Student: Which surface of the target does this antibody Fv cover? The target is UPF0235 protein EAL2_c07290, from Eubacteriales.

Target: MDFMEKYIAELESSGRVSLKIKVTPKMSKTEFKKELSDGTLKLNIKSAPEKGKGNKEIMGYLAALFSVSESCITILTGETSPQKTVIIRKN

Starting Fv: VH: QVQLVQSGAEVKKPGASVKVSCKGSGYIFTFYYIHWVRQAPGQRLEWIGEIDPANGKTKYNQKFKGRVTLTVDISASTAYMELSSLRSEDTAVYYCARSRRFPMFDIWGQGTLVTVSS VL: DVVMTQSPLSLPVTPGEPASISCRSSQSLLSSDGSNFFNWYLQKPGQSPQLLIYGAPYEFSGVPDRFSGSGSGTDFTLKISRVEAEDVGVYYCMQGLHSPPTFGQGTKVEIK

In silico complex, binder last:
């Protein structure tokens, strides 16, 4: 999880952070696995690839990880795609 | 890499005070709360209080309010817990731990044994 | 204070077998946005506690796949699918929604 520290720090310092995420569904755990060289964060989720289920799991996970409410999290692009851009705001 | 390192064990007499240090490294110290938690022999973990290093604001477990003082030295990336009027039941291992806004303690110090005996 | 009650308090296990620990909170840990402020920690012999599970089903980085968490509101469960010798220690649940944060009594897991 060391690679996530810079995103947590960015949220704290600027009040906002943008994440590029590649989602892998049907995994045993909900977790970030690694950051690719282009900045894409590989995220495993438990949900099957059904619209809405995966997104709710992602929102709950990010809320817990970043210590924010789910209302602070917006899927900006890729709502129905495994490749997503997510915005997290502090306030 | 991210770590909290605490000062060494202390032996104290009843009525004395103890001050335990907790130095953070590998992260931006002011972005995380520092919490203090103790564990007396055979007892559950007990939360003592927290401090926000960014502004020095504290919150204490009411059980310890009046006897505990939490402080930080930002330039040294170090938090301190001072517990006064020590009694034998204060004998415990004292831990520091960090969290974001919500208490989720992802990094803990190694613990500091404080022994209070006559 | 919110009372956290663990069961069992002592859990002798045979390596390779599953294990399950429950924790009940005297108040709901479910926040208004649907998040549970609940964590599991393991304290191995001679070590400080380490985070295993947070929020309530999410596995912390580096935690083996055999650990899983479940539950919501007031009832939470930690499962170990196949216990290994390195899993011995005391497991603590913790709530972080209500001030002060409070811990369960601990469940001592040991090899039989």
């Amino acid at each position: 999880m060391d690679f996530m520290e810079k995103y947590i720090a960015e949220l704290e310092s600027s009040g906002r952070v943008s994440l590029k995420i590649k989602v892998t569904p049907k995994m045993s755990k909900t977790e970030f696995k690694k950051e690719l060289s282009d900045g894409t964060l590989k995220l495993n989720i438990k949900s099957a690839p059904e619209k809405g289920k995966g997104n709710k799991e992602i929102m709950g996970y990010l809320a817990a990880l970043f210590s924010v409410s789910e209302s602070c999290i917006t899927i900006l692009t890729g709502e129905t795609s495994p490749q997503k851009t997510v915005i997290i705001r502090k306030n | 890499q991210v770590q909290l390192v605490q000062s060494g064990a202390e032996v104290k007499k009843p009525g004395a005070s103890v001050k335990v240090s907790c130095k953070g490294s590998g992260y931006i110290f002011t972005f995380y709360y520092i919490h203090w938690v103790r564990q007396a022999p055979g007892q559950r973990l007990e939360w003592i209080g927290e401090i926000d290093p960014a502004n020095g604001k504290t919150k204490y477990n009411q059980k310890f309010k009046g006897r505990v003082t939490l402080t930080v030295d930002i330039s040294a990336s170090t938090a301190y817990m001072e517990l006064s009027s020590l009694r034998s039941e204060d004998t415990a291992v004292y831990y520091c731990a960090r969290s974001r806004r919500f208490p989720m303690f992802d990094i803990w110090g190694q613990g500091t044994l404080v022994t209070v005996s006559s | 204070d919110v009372v956290m009650t663990q069961s069992p308090l002592s859990l002798p296990v045979t390596p390779g077998e599953p294990a399950s620990i429950s924790c009940r909170s005297s108040q709901s840990l479910l926040s208004s946005d649907g998040s549970n402020f609940f964590n599991w920690y393991l304290q191995k012999p001679g070590q400080s506690p380490q985070l295993l599970i947070y929020g309530a089903p999410y596995e912390f980085s580096g935690v083996p796949d055999r650990f899983s968490g479940s539950g919501s509101g007031t009832d939470f469960t930690l499962k170990i699918s196949r216990v290994e010798a390195e899993d011995v220690g005391v497991y603590y649940c913790m709530q972080g929604l209500h001030s002060p944060p409070t811990f369960g009594q601990g469940t001592k897991v040991e090899i039989k």

Tutor: It covers two helical stretches and nearby loops. With each chain numbered sequentially, the heavy chain lies over target Glu5 to Ser13 and reaches Ser67. The light chain covers target Gly60 to Glu70 and the Lys29 loop. All structures and effects here come from structure prediction, with no binding measured.

Student: The starting design is our incumbent. What does heavy-chain Phe102 to Met do in the first round?

Tutor: It is computed to be strongly unfavorable. In CDR-H3, the phenylalanine rests against target Ser67 and Val68, whereas the methionine variant cannot be placed reliably. A flexible, unbranched chain may support this loop poorly.

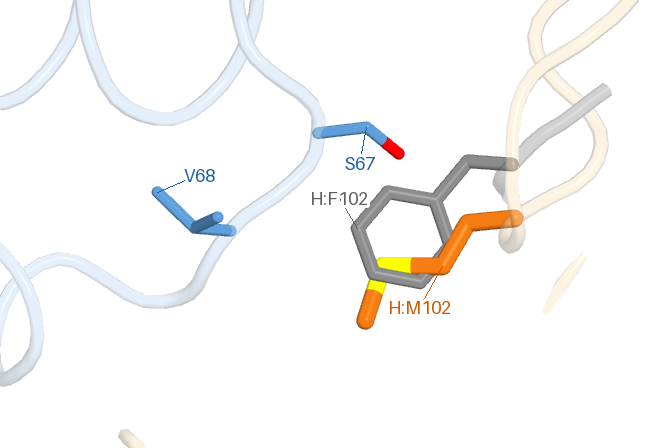
Heavy-chain Phe102 to Met beside target Ser67 and Val68, with the old side chain gray, the new one orange and target residues blue. Only one of the repeated predictions is pictured each time, with dashes for its possible hydrogen bonds; only those that persist from model to model count as bonds in the text.

Student: What about heavy-chain Met104 to Leu, in the same loop?

Tutor: That is far inferior by the score. Methionine only grazes target Ala64, yet leucine leaves the docking uncertain. So faint a contact does not explain the drop, though the residue might help shape CDR-H3.

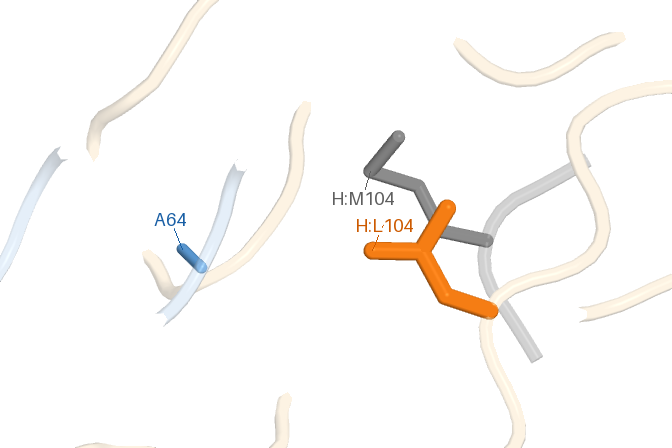
Heavy-chain Met104 to Leu beside target Ala64.

Student: And heavy-chain Phe102 to Pro?

Tutor: It is expected to hurt badly. The contact with target Ser67 and Val68 gives way to a complex with no dependable arrangement. Proline restricts the backbone and lacks an amide hydrogen, either of which could disturb the loop.

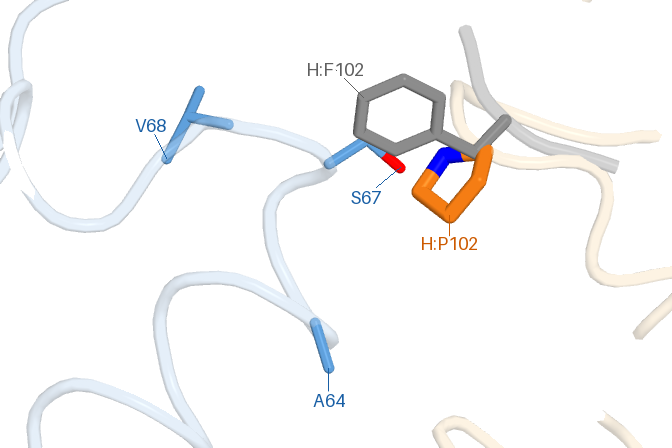
Heavy-chain Phe102 to Pro, laid onto the earlier design's pose, with target Ala64, Ser67 and Val68.

Student: How does heavy-chain Phe31 to Tyr fare together with light-chain Ser31 to Asp?

Tutor: The pair is about level by the score, so the incumbent stays. In CDR-H1, tyrosine lies against target Ala9, Glu12 and Ser13 just as phenylalanine does, suggesting that the hydroxyl adds little. The light-chain position, in CDR-L1, makes no lasting target contact with either residue.

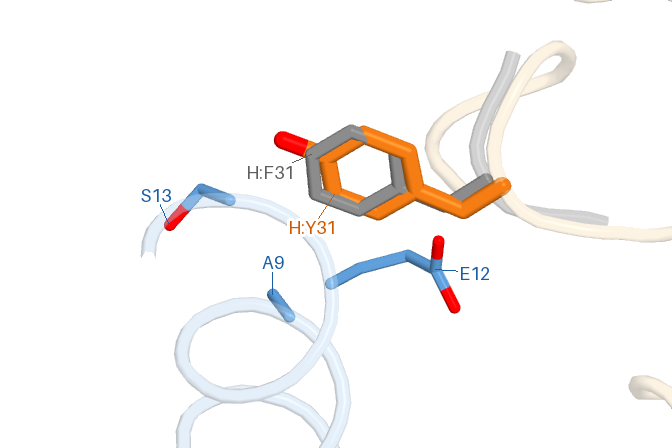
Heavy-chain Phe31 to Tyr with target Ala9, Glu12 and Ser13.

Student: Suppose heavy-chain Phe31 goes to Trp and heavy-chain Tyr32 to Leu.

Tutor: Together they are computed to be unfavorable. The incumbent's Phe31 covers the target's first helix while Tyr32 hydrogen-bonds to target Glu5, but the variant's placement is doubtful. Leucine's side chain cannot make that bond, and tryptophan may crowd the helix. This round cannot separate the two.

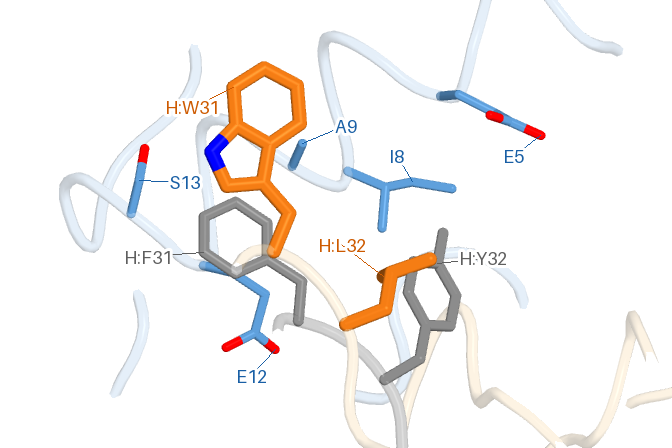
Heavy-chain Phe31 to Trp and Tyr32 to Leu with target Glu5, Ile8, Ala9, Glu12 and Ser13.

Student: What happens with light-chain Tyr58 to Trp?

Tutor: It is superior by the score and becomes the incumbent. This CDR-L2 tyrosine touches target Thr30, Gly60, Tyr61 and Ala64, and hydrogen-bonds to the Tyr61 backbone. Tryptophan gives up that bond and Ala64, keeps the other contacts and reaches target Glu57. Light-chain Asp65 also gains a salt bridge to target Lys29. Glycine leaves room on a helix surface, and the broader ring plausibly covers it better.

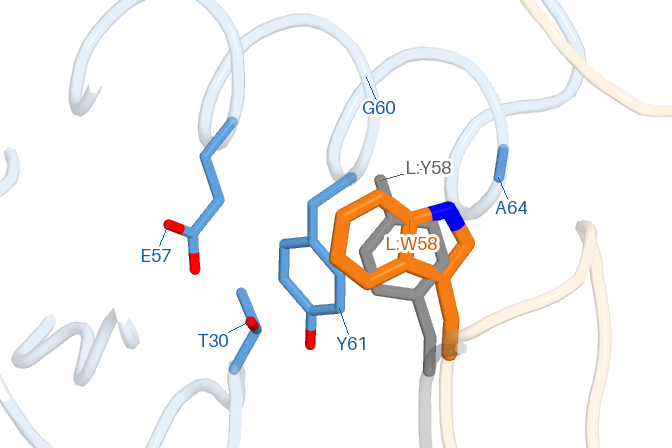
Light-chain Tyr58 to Trp with target Thr30, Glu57, Gly60, Tyr61 and Ala64.

Student: On that background, what of light-chain Asp33 to Asn with light-chain Glu59 to Tyr?

Tutor: They are expected to hurt greatly. In CDR-L1, Asp33 meets target Ser69 and Glu70 and bonds to the Glu70 backbone, while Glu59 in CDR-L2 lies against target Lys29. No trustworthy complex emerges for the variant. Losing negative charge may matter, especially near the lysine, but either mutation could be responsible.

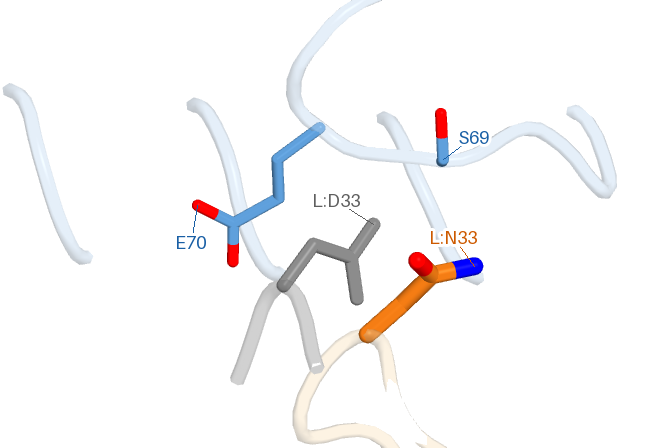
Light-chain Asp33 to Asn with target Ser69 and Glu70.

Student: And heavy-chain Arg100 to Val, with light-chain Trp58 back to Tyr?

Tutor: The combination is far inferior by the score, and its docking is unresolved. Arg100, in CDR-H3, leans on target Ile8 and Ser67 and forms a salt bridge with Glu12. Valine has neither the reach nor the charge. Light-chain Tyr58 already supports a complex in the starting design, so I suspect the arginine loss, although it is not isolated.

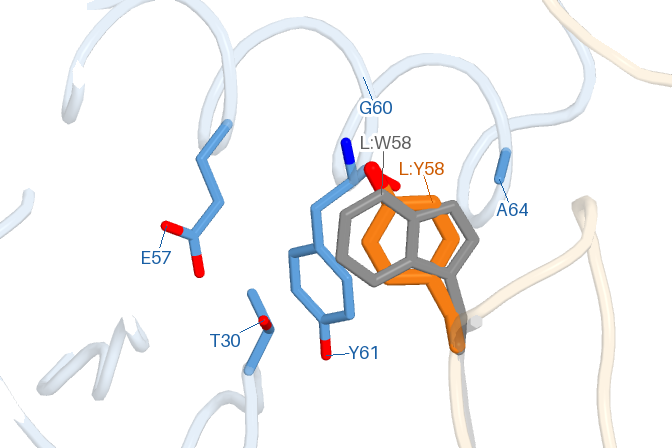
Light-chain Trp58 to Tyr with target Thr30, Glu57, Gly60, Tyr61 and Ala64.

Student: What comes of heavy-chain Phe102 to Ile plus heavy-chain Met104 to Pro?

Tutor: This round is computed to be unfavorable. Neither new residue stays in touch with the target, where the old pair reaches Ser67, Val68 and, faintly, Ala64. Light-chain Asp33 loses its bond to the target Glu70 backbone. New links from heavy-chain Arg101 to target Glu12 and from light-chain Asp65 to target Ser28 apparently do not compensate. The pair may reshape CDR-H3.

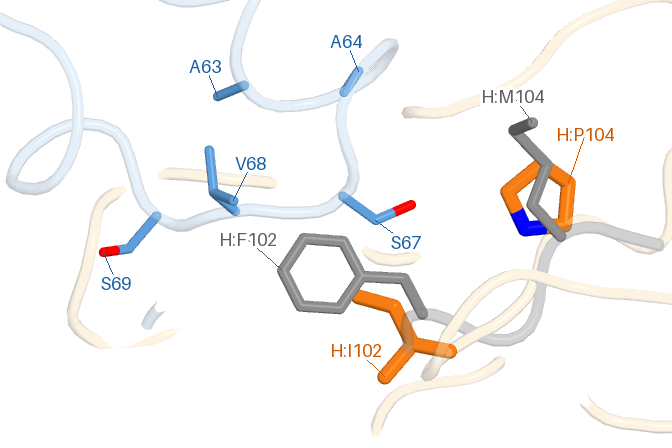
Heavy-chain Phe102 to Ile and Met104 to Pro with target Ala63, Ala64, Ser67, Val68 and Ser69.

Student: How about light-chain Ser35 to Asn and Asn36 to Gln, both in CDR-L1?

Tutor: They are computed to be strongly favorable, and both join the incumbent. Serine only brushes target Ala63 and Glu70, whereas asparagine hydrogen-bonds to the target Val68 backbone. Position 36 has no persistent contact before or after. Light-chain Asp33 trades its bond to the target Glu70 backbone for one to Ser69. Heavy-chain Arg101 gains a salt bridge to target Glu12, and heavy-chain Arg100 leaves target Ser67. An amide long enough to reach exposed backbone is a plausible explanation, but the credit belongs to the pair.

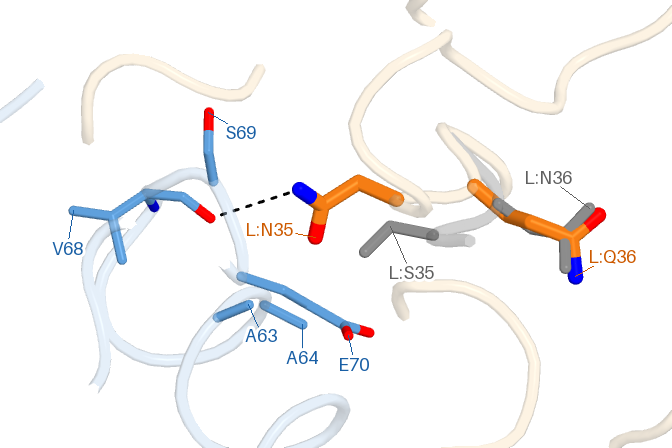
Light-chain Ser35 to Asn and Asn36 to Gln with target Ala63, Ala64, Val68, Ser69 and Glu70.

Student: What does light-chain Trp58 to Arg do?

Tutor: It is expected to hurt severely. Tryptophan spans target Thr30, Glu57, Gly60 and Tyr61, and with arginine the Fv finds no convincing position. Despite the nearby glutamate, this patch seems to prefer a broad aromatic face to a flexible, charged chain.

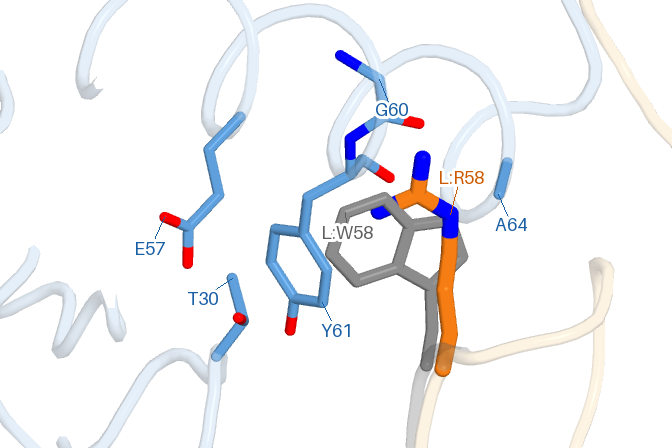
Light-chain Trp58 to Arg with target Thr30, Glu57, Gly60, Tyr61 and Ala64.

Student: And light-chain Asn35 to Lys with light-chain Glu59 to Asp?

Tutor: By the score, that is far inferior. In the incumbent, Asn35 bonds to the target Val68 backbone, while Glu59 touches target Lys29 and pairs with target Lys46. The variant's geometry is too uncertain to read. Lysine may fit the amide's site poorly, or aspartate may be too short despite keeping the charge.

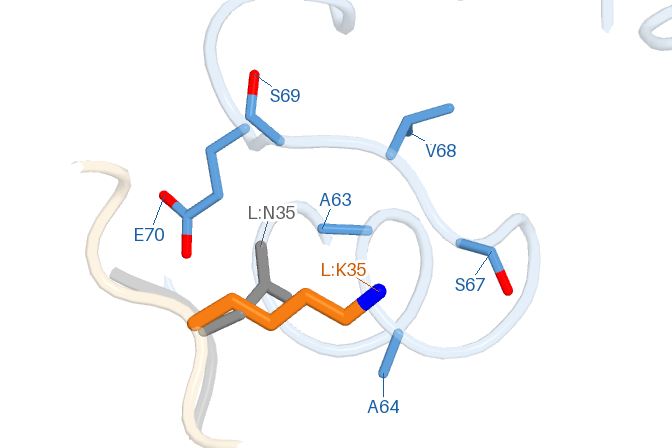
Light-chain Asn35 to Lys with target Ala63, Ala64 and Ser67 through Glu70.

Student: What about heavy-chain Phe31 to His?

Tutor: It is computed to be roughly neutral, so phenylalanine stays. Histidine keeps target Ala9 and Glu12 but lets go of Ser13. Heavy-chain Arg101 loses both its salt bridge to target Glu12 and a potentially repulsive approach to target Lys90, changes that may offset each other.

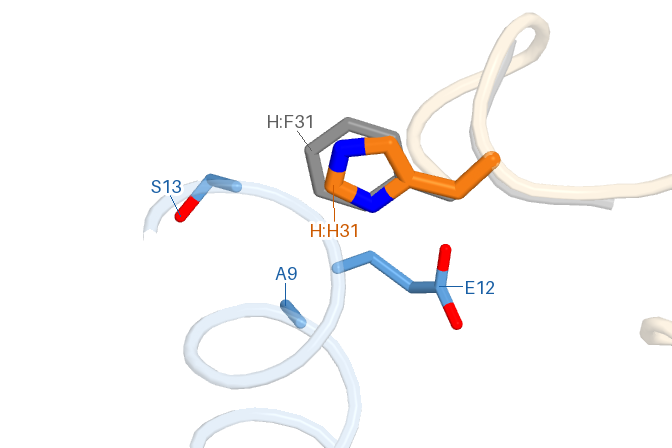
Heavy-chain Phe31 to His with target Ala9, Glu12 and Ser13.

Student: How does heavy-chain Phe102 to Ile fare alongside light-chain Pro101 to Leu?

Tutor: The pair is expected to help, and both are carried forward. Isoleucine loses target Val68 but still touches Ser67, now also hydrogen-bonding to it through its own backbone. Heavy-chain Arg101 adds a backbone bond to that serine while leaving target Glu12 and Lys90. Light-chain Asn35 gains contact with target Ala63 and a bond to the Ala64 backbone. Light-chain position 101, in CDR-L3, has no stable target contact either way, so any effect is presumably indirect. Branched isoleucine may let CDR-H3 settle closer, but it is never tested alone, and its earlier round differs in both partner mutation and background.

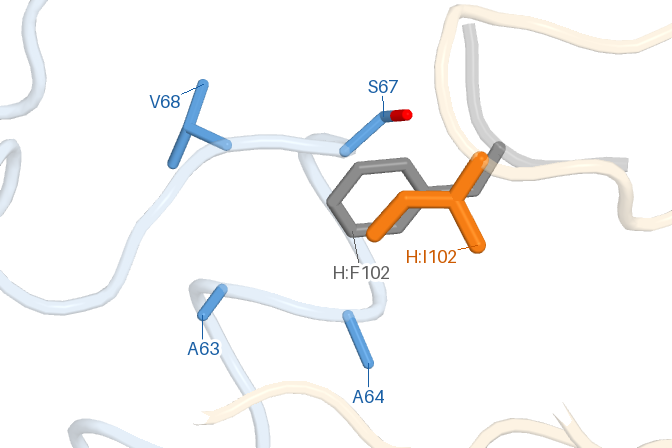
Heavy-chain Phe102 to Ile with target Ala63, Ala64, Ser67 and Val68.

Student: And light-chain Tyr54 to Trp with light-chain Glu59 to Gln?

Tutor: That is computed to be strongly unfavorable. At framework position 54, tryptophan extends the contact from target Ala64 to Tyr61 and Leu65. Glutamine still touches target Lys29 but loses the salt bridge. The Fv shifts: heavy-chain Phe31 moves off target Glu12 and Ser13 toward Glu5, and heavy-chain Arg98 loses its salt bridge to that Glu5. Added bulk, lost charge or both may displace it.

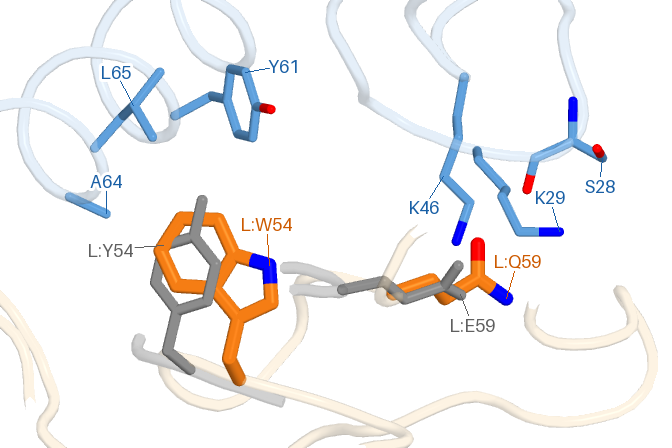
Light-chain Tyr54 to Trp and Glu59 to Gln with target Ser28, Lys29, Lys46, Tyr61, Ala64 and Leu65.

Student: Which design ranks highest overall?

Tutor: The one carrying heavy-chain Ile102 with light-chain Asn35, Gln36, Trp58 and Leu101. It is far superior to the start by the score, and its interface is predicted with confidence.

Its sequence: VH: QVQLVQSGAEVKKPGASVKVSCKGSGYIFTFYYIHWVRQAPGQRLEWIGEIDPANGKTKYNQKFKGRVTLTVDISASTAYMELSSLRSEDTAVYYCARSRRIPMFDIWGQGTLVTVSS VL: DVVMTQSPLSLPVTPGEPASISCRSSQSLLSSDGNQFFNWYLQKPGQSPQLLIYGAPWEFSGVPDRFSGSGSGTDFTLKISRVEAEDVGVYYCMQGLHSPLTFGQGTKVEIK

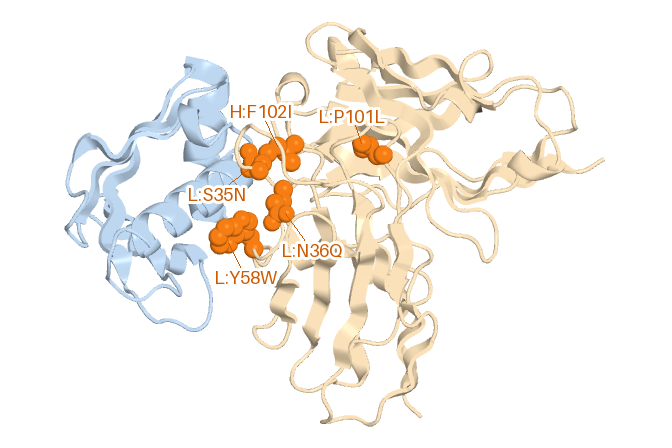
The whole final complex, with the target pale blue, the binder pale orange and side chains that differ from the start as orange spheres.

Student: So what does this target want from a binder?

Tutor: The predictions favor a broad aromatic at light-chain 58, over target Gly60 and Tyr61, with tryptophan ahead of tyrosine and arginine far behind. They also favor hydrogen bonds along target Ala64 to Glu70, supplied by light-chain Asn35 and Asp33 and the backbone of heavy-chain Arg101 and Ile102. Complementary charges flank these: heavy-chain Arg98 and Arg100 meet target Glu5 and Glu12, while light-chain Glu59 and Asp65 meet target Lys29. Support for these polar preferences comes from modelled contacts and paired mutations, so individual contributions remain uncertain.

Heavy-chain 31 accepts phenylalanine, tyrosine or histidine. The predictions disfavor methionine or proline at heavy-chain 102 and every tested variant that replaces heavy-chain Met104 or light-chain Glu59. They also favor keeping the whole interface seated over enlarging one contact at the expense of salt bridges elsewhere.